# Mutating an antibody against ribosomal protein S11

Target, ribosomal protein S11 from Mycosphaerellaceae: MTSPGEREKPYRLHVYATKHNTHLTFSKMVDVLLSLSAGNIGFRKAGRGSYDAAYQLGAFALKQMQEKGMLRDLHSLQVVMRGYGAGREAMTKIILGSEGRFIRNKITSVVDATRLKQGGPRSKKPRRLG

Starting antibody Fv, with each chain numbered sequentially: VH: EVQLVESGGGLVQPGGSLRLSCAASGFPVRNVFIHWVRQAPGKGLEWVGWILSDLGKSDYADSVKGRFTISADTSKNTAYLQMNSLRAEDTAVYYCARFPGALDYWGQGTLVTVSS VL: DIQMTQSPSSLSASVGDRVTITCRASQDISDVLAWYQQKPGKAPKLLIYSADTLKSGVPSRFSGSGSGTDFTLTISSLQPEDFATYYCQQLLLYPYTFGQGTKVEIK

Modelled complex:
Amino acid sequence: MTSPGEREKPYRLHVYATKHNTHLTFSKMVDVLLSLSAGNIGFRKAGRGSYDAAYQLGAFALKQMQEKGMLRDLHSLQVVMRGYGAGREAMTKIILGSEGRFIRNKITSVVDATRLKQGGPRSKKPRRLG
Amino acid sequence: EVQLVESGGGLVQPGGSLRLSCAASGFPVRNVFIHWVRQAPGKGLEWVGWILSDLGKSDYADSVKGRFTISADTSKNTAYLQMNSLRAEDTAVYYCARFPGALDYWGQGTLVTVSS
Amino acid sequence: DIQMTQSPSSLSASVGDRVTITCRASQDISDVLAWYQQKPGKAPKLLIYSADTLKSGVPSRFSGSGSGTDFTLTISSLQPEDFATYYCQQLLLYPYTFGQGTKVEIK
Repeated sequence: MTSPGEREKPYRLHVYATKHNTHLTFSKMVDVLLSLSAGNIGFRKAGRGSYDAAYQLGAFALKQMQEKGMLRDLHSLQVVMRGYGAGREAMTKIILGSEGRFIRNKITSVVDATRLKQGGPRSKKPRRLG
Repeated sequence: EVQLVESGGGLVQPGGSLRLSCAASGFPVRNVFIHWVRQAPGKGLEWVGWILSDLGKSDYADSVKGRFTISADTSKNTAYLQMNSLRAEDTAVYYCARFPGALDYWGQGTLVTVSS
Repeated sequence: DIQMTQSPSSLSASVGDRVTITCRASQDISDVLAWYQQKPGKAPKLLIYSADTLKSGVPSRFSGSGSGTDFTLTISSLQPEDFATYYCQQLLLYPYTFGQGTKVEIK
């Protein structure tokens, strides 16, 4: 009857993985709490799309979320994967590995949004407010 | 309304194979972790493994790794446990369970008996 | 692997008693621990997740506490329907190990 995460809007970790870059957005409902890309942690040009860049980005993002106390109220997390760049596999490894151990038991759904985003009216920027 | 139903248990000889099904309703199997947990007669609970279909990932306990495979058919909203090279110590009631937070909904279990 | 050790292995108590079951992890698991109830012939039921969060629909006489390595499940006033075996489970790192169980018998 009752599912813990279905009655309130979840926190969301959005992974946008292109061949040229990886972008991570962590939000509570419509409010962006953290938005990062491989360039933000020092990768440039072709290196921004690499597995190593995405892996370091994911590890850095999770550490930032912990240090800034963003995980304290987290009870329901939706993970959204968009695109087929190397960042998809890197973030999957992060989430399922030791770096993700404190969020993994809070994941209520994982959604592949690669095809759902094509041509849609939805904003591409997670910081927009509806 | 969340429900999980296991099926496919039975008697099988050592070295044999068996496939269990876990039919889910009330939620999409593809979006959540589905776990398998077993319980030998008169014993405690032992985690077997999980699948997360949307990421194409699974993992297993060392005791079954290489012999068991967890898969899913998202069109049927069903997960599967393929058990190969079965041993007497695999005799147990097998449960599937849904994971957010913890194993919050369980099936009723299906008995697998491995005996000559 | 993280070992989960429950105490006691079994206990007998009367209706109305306060019952305490402990679970110890072999390493720090933060609050990533669940408690389950299993009655004979039935599947386990989730009682508590995240060490202290009661699942919806579970009676308020059940409570959990602890963090790190030492965890406690408490039944404040034992009822006849609480006769069952109770398991803890760590959910921090694979394999997601269970405690060996605590059987609660009503006198």

All structures and binding outcomes here are computed predictions, not measurements.

## Step 1: VL V32N

Problem: Where does VL V32N land relative to the starting design?

Solution: Below it in predicted binding. In CDR-L1, Val32 packs against target Asn105, while Asn32 hydrogen-bonds to it. VL Ser30 loses target Phe102 and VH Asp54 loses its bond to target Asp112, which may outweigh the gain. Val32 stays.

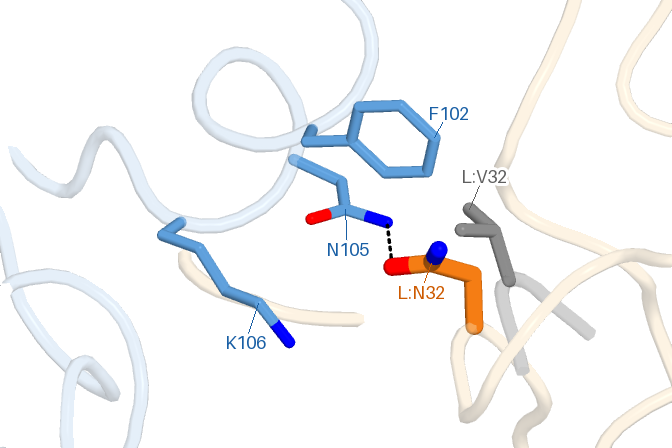
VL V32N with target Phe102, Asn105 and Lys106 (old side chain gray, new orange, target blue). In every panel, a dashed line is a polar contact in that particular model; a bond that most other predictions lack is treated as absent in the text.

## Step 2: VH R30A + F33Y

Problem: What does VH R30A + F33Y do to binding?

Solution: Predicted binding drops sharply. In CDR-H1, Arg30 only grazes target Val110, while Phe33 rests against Leu96 and Arg104. The variant cannot be placed reliably, so contacts cannot assign blame. Both mutations are dropped.

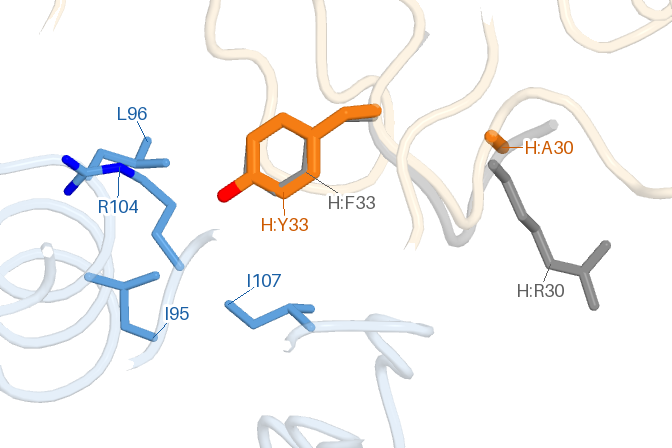
VH R30A + F33Y with target Ile95, Leu96, Arg104 and Ile107.

## Step 3: VL S50P

Problem: Is VL S50P likely to strengthen binding?

Solution: No, it probably weakens it greatly. Ser50 hardly reaches target Asn105, yet the variant has no dependable pose. Proline's rigid ring may distort CDR-L2. Ser50 stays.

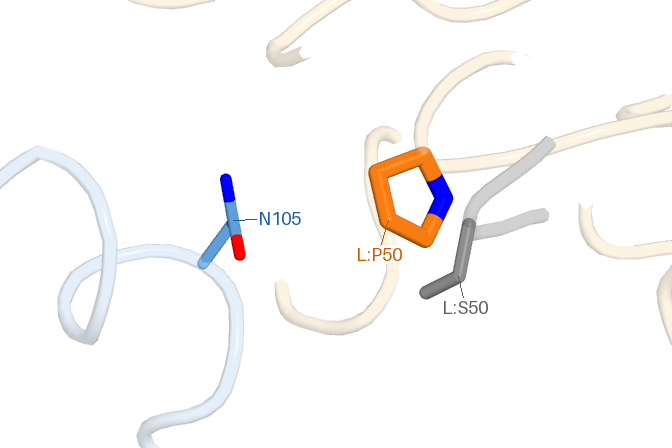
VL S50P with target Asn105.

## Step 4: VH L103D

Problem: If we make VH L103D, do we lose affinity?

Solution: No, we gain it in the prediction. Leu103 in CDR-H3 has no consistent contact, whereas Asp103 sits against target Thr108. The antibody shifts, bringing VH Phe33 onto target Ile107 and VL Tyr49 onto His75. A smaller polar residue may allow better seating. This becomes the best design so far.

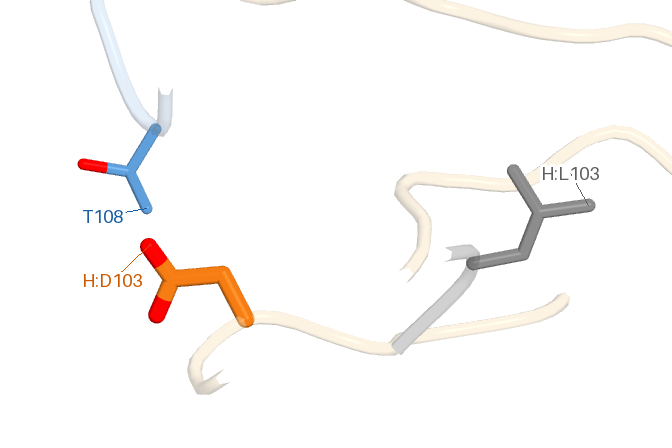
VH L103D with target Thr108, the old binder overlaid on the new pose.

## Step 5: VH K57L

Problem: Does the VH K57L variant hold the target more tightly?

Solution: Seemingly not; its modelled grip loosens greatly. Lys57 in CDR-H2 forms a salt bridge with target Glu89 and lies along Thr92 and Leu96. Leucine keeps only Thr92, and the pose moves. The bridge and packing appear to outweigh any repulsion from nearby target Lys93, so Lys57 stays.

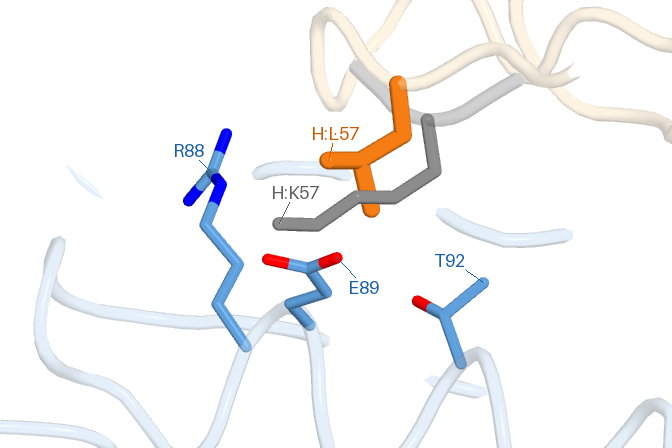
VH K57L with target Arg88, Glu89 and Thr92, the old binder overlaid on the new pose.

## Step 6: VH N31F + VL Y49S

Problem: Where does VH N31F + VL Y49S land relative to the best design so far?

Solution: Far below it in predicted binding. Asn31 bonds to the backbone of target Val110, and framework Tyr49 both touches and hydrogen-bonds to target His75. With no trustworthy pose, the two effects cannot be separated. Neither mutation is kept.

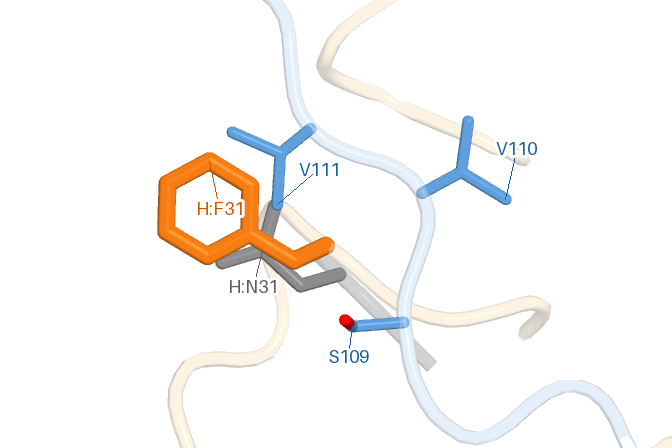
VH N31F with target Ser109, Val110 and Val111.

## Step 7: VH D103S

Problem: How does VH D103S affect binding?

Solution: Predicted binding is about the same. Serine only brushes target Thr108, where aspartate packs. Step 4's gain may therefore owe more to replacing leucine with something small and polar than to charge. Asp103 stays.

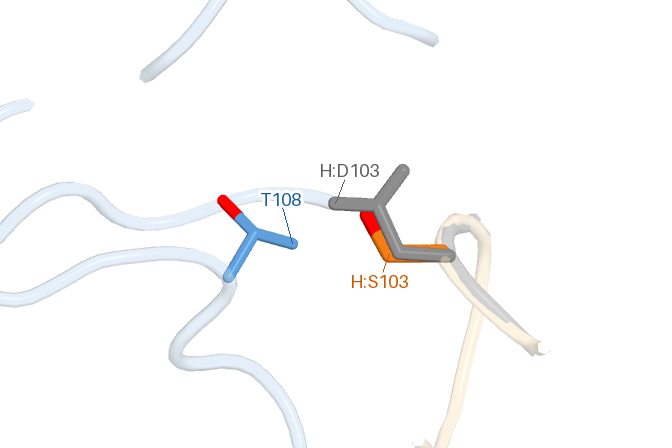
VH D103S with target Thr108.

## Step 8: VH P28N + VH G101D + VL L91K

Problem: Is VH P28N + VH G101D + VL L91K likely to strengthen binding?

Solution: Yes, the prediction says so. Gly101 has no stable contact by now, but Asp101 makes a salt bridge with target Lys106 and a backbone bond with Asn105. Lys91 in CDR-L3 packs on that asparagine, which Leu91 only skims. Position 28 makes no lasting contact either way.

VL Ser50 also bonds to target Lys106, while VL Tyr94 and Tyr96 lose bonds to Arg104. Charge pairing plausibly helps, but no mutation is tested alone. All three carry forward.

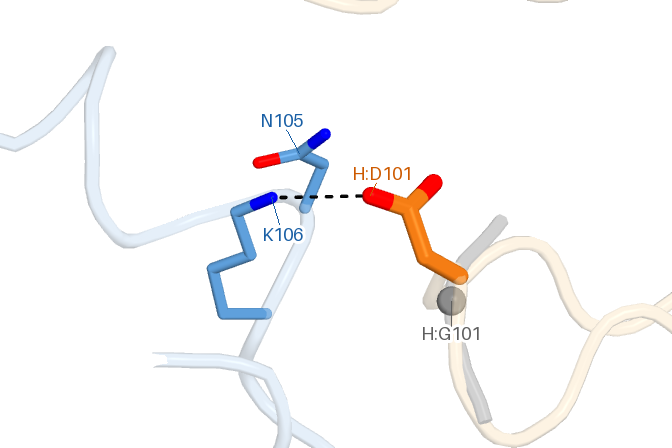
VH G101D with target Asn105 and Lys106.

## Step 9: VL S56L

Problem: Does making VL S56L cost us affinity?

Solution: No, predicted affinity holds about level. Ser56 in CDR-L2 grazes target Thr2, while leucine leans on Pro4. The target's N-terminus may be too mobile to reward this packing. Ser56 stays.

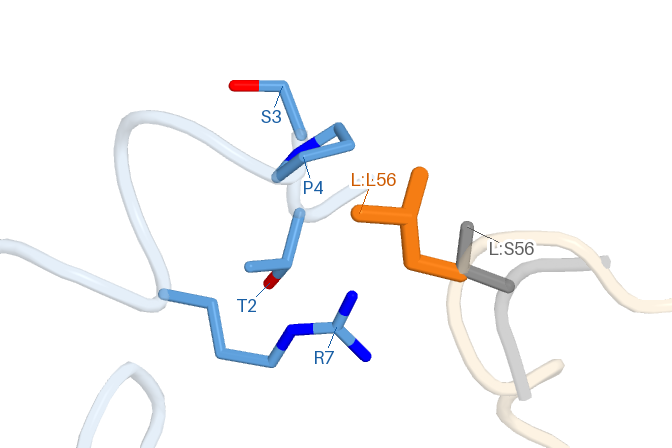
VL S56L with target Thr2, Ser3, Pro4 and Arg7.

## Step 10: VH D54L + VL Y94F

Problem: Does VH D54L + VL Y94F give a tighter hold?

Solution: Seemingly yes, in the model. Asp54 bonds to the backbone of target Asp112, putting two acids close together. Leu54 instead lies along Val110, Val111 and Asp112, a stretch of strand that plausibly suits a nonpolar partner. Phe94 packs on target Arg104 as tyrosine does, and VH Asp103 gains a salt bridge with target Arg7. Credit cannot be divided, and both mutations carry forward.

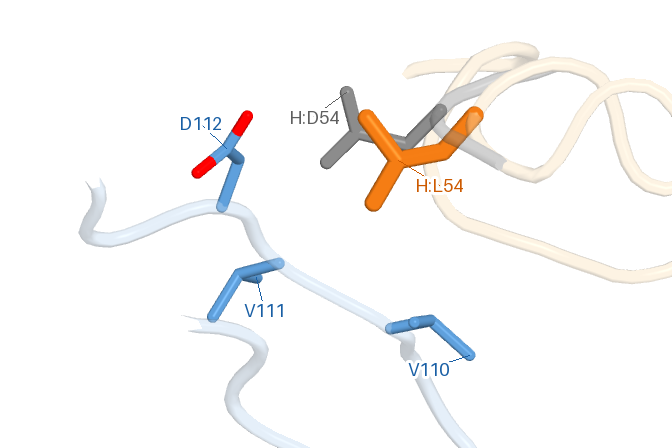
VH D54L with target Val110, Val111 and Asp112.

## Step 11: VH L55T + VL S56Q

Problem: How does VH L55T + VL S56Q compare with the best design so far?

Solution: Its predicted binding falls far below. Leu55 spans target Met81, Thr92 and Val110, but the shorter threonine reaches only Thr92. Gln56 exchanges serine's contact with target Ser3 for a faint one with Pro4. Lost hydrophobic packing is a plausible cause, though not isolated. Both are dropped.

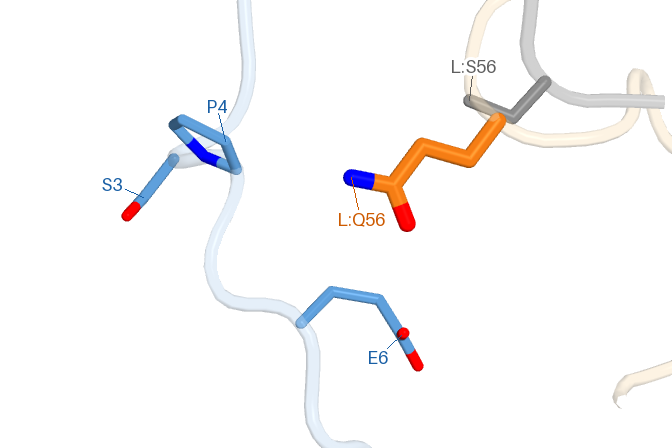
VL S56Q with target Ser3, Pro4 and Glu6.

## Step 12: VH Y105G + VL L92F

Problem: What follows for binding from VH Y105G + VL L92F?

Solution: Little change is predicted. Neither residue at VH 105 reliably touches the target. Phe92 repeats leucine's packing on target Arg101 and Phe102 and its backbone bond to Arg104, so the ring seems to add little. Neither is kept.

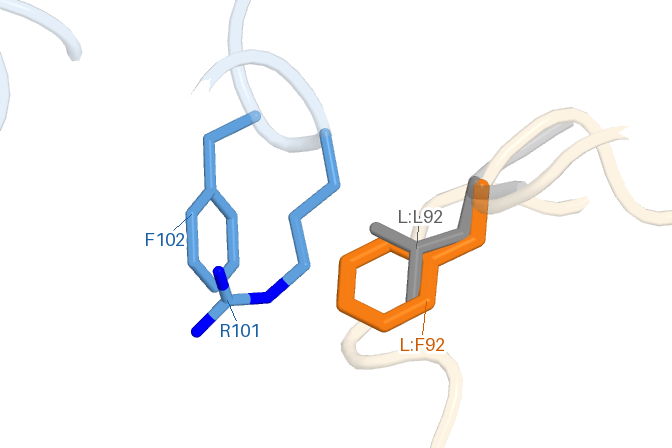
VL L92F with target Arg101 and Phe102.

## Step 13: VH F33Y

Problem: Is VH F33Y by itself likely to strengthen binding?

Solution: No, it probably weakens it. Tyrosine keeps target Leu96 but loses Arg104, and VH Asp103 loses its salt bridge. The hydroxyl may fit poorly in this largely nonpolar spot, which could explain part of step 2's larger drop. Phe33 stays.

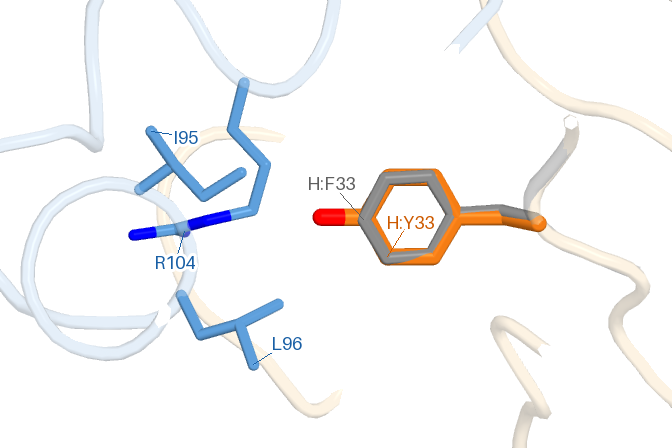
VH F33Y with target Ile95, Leu96 and Arg104.

## Step 14: VH N31H

Problem: If we make VH N31H, does affinity fall?

Solution: No, computed affinity is roughly unchanged. Histidine keeps the backbone-to-backbone bond with target Val110. It trades asparagine's side-chain bond for packing on Val110 and Val111, apparently an even exchange. Asn31 stays.

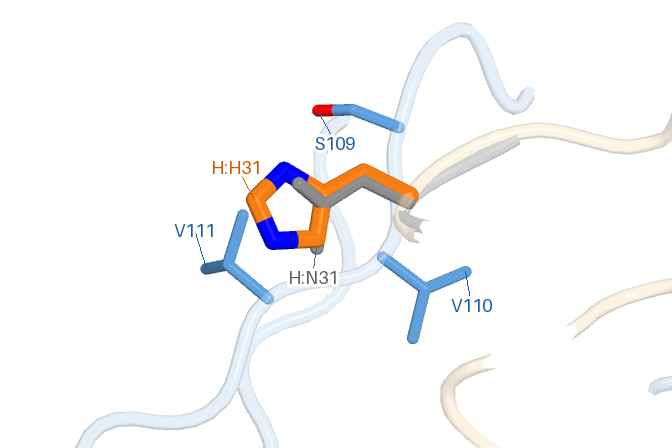
VH N31H with target Ser109, Val110 and Val111.

## Step 15: VH F99E + D103L

Problem: Does the VH F99E + D103L variant grip more tightly?

Solution: Seemingly not; its predicted grip is much looser. Glu99, like Phe99, scarcely meets target Asn105. Leu103 gives up target Arg7 and Thr108, and VH Asp101 loses its bridge to Lys106. This fits leucine's weaker showing in step 4, though Glu99 may contribute. Both are dropped.

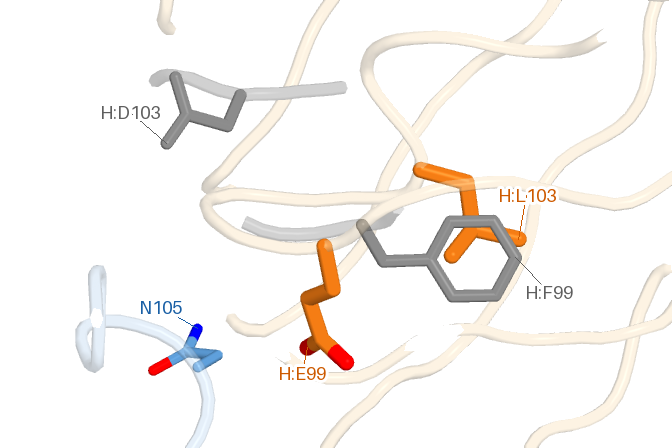
VH F99E + D103L with target Asn105, the old binder overlaid on the new pose.

## Step 16: VL L92W

Problem: Where does VL L92W stand against the best design so far?

Solution: On par in predicted binding. Tryptophan keeps leucine's contacts with target Arg101, Phe102 and Arg104. As in step 12, VH Asp101 regains its backbone bond to target Asn105 while VH Asp103 loses Arg7. Extra bulk seems tolerated without reward, so Leu92 stays.

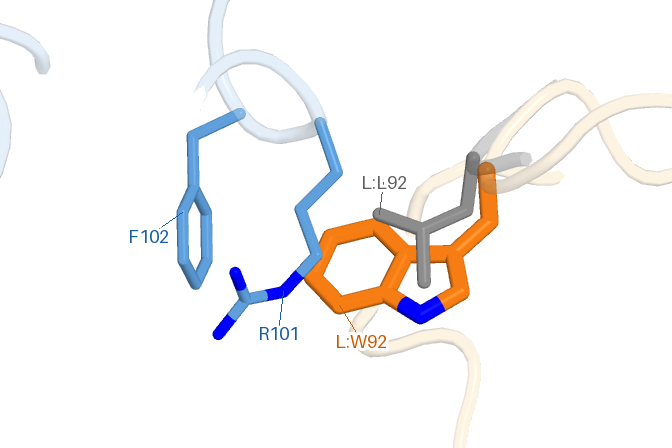
VL L92W with target Arg101 and Phe102.

## What this target wants

The best design overall comes from step 10 and carries VH P28N + D54L + G101D + L103D and VL L91K + Y94F. Its interface is confidently modelled, and its predicted binding is far better than the start's.

Final sequence: VH: EVQLVESGGGLVQPGGSLRLSCAASGFNVRNVFIHWVRQAPGKGLEWVGWILSLLGKSDYADSVKGRFTISADTSKNTAYLQMNSLRAEDTAVYYCARFPDADDYWGQGTLVTVSS VL: DIQMTQSPSSLSASVGDRVTITCRASQDISDVLAWYQQKPGKAPKLLIYSADTLKSGVPSRFSGSGSGTDFTLTISSLQPEDFATYYCQQKLLFPYTFGQGTKVEIK

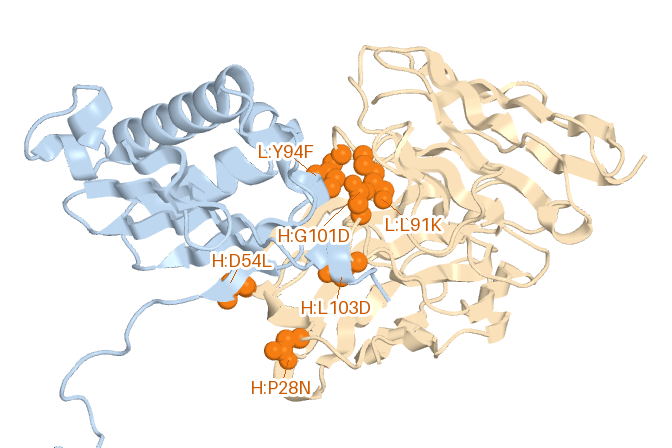
The final complex, with target pale blue, binder pale orange and mutated side chains as orange spheres.

The predictions favor nonpolar side chains over target Met81, Thr92, Leu96, Val110 and Val111, supplied by VH Phe33, Trp50, Leu52, Leu54 and Leu55. Asparagine or histidine at VH 31 holds the backbone of target Val110. At VL 92, leucine, phenylalanine and tryptophan cover target Arg101 and Phe102 about equally well.

Around this packing, the predictions favor complementary charges: VH Lys57 for target Glu89, and VH Asp101 for target Lys106. VH 103, beside target Thr108, suits a small polar residue, though its bridge to Arg7 appears dispensable.

They argue against leucine at VH 57 or 103, tyrosine at VH 33, asparagine at VL 32 and proline at VL 50. Shortening VH Leu55 also looks risky, although that evidence comes only from a paired mutation.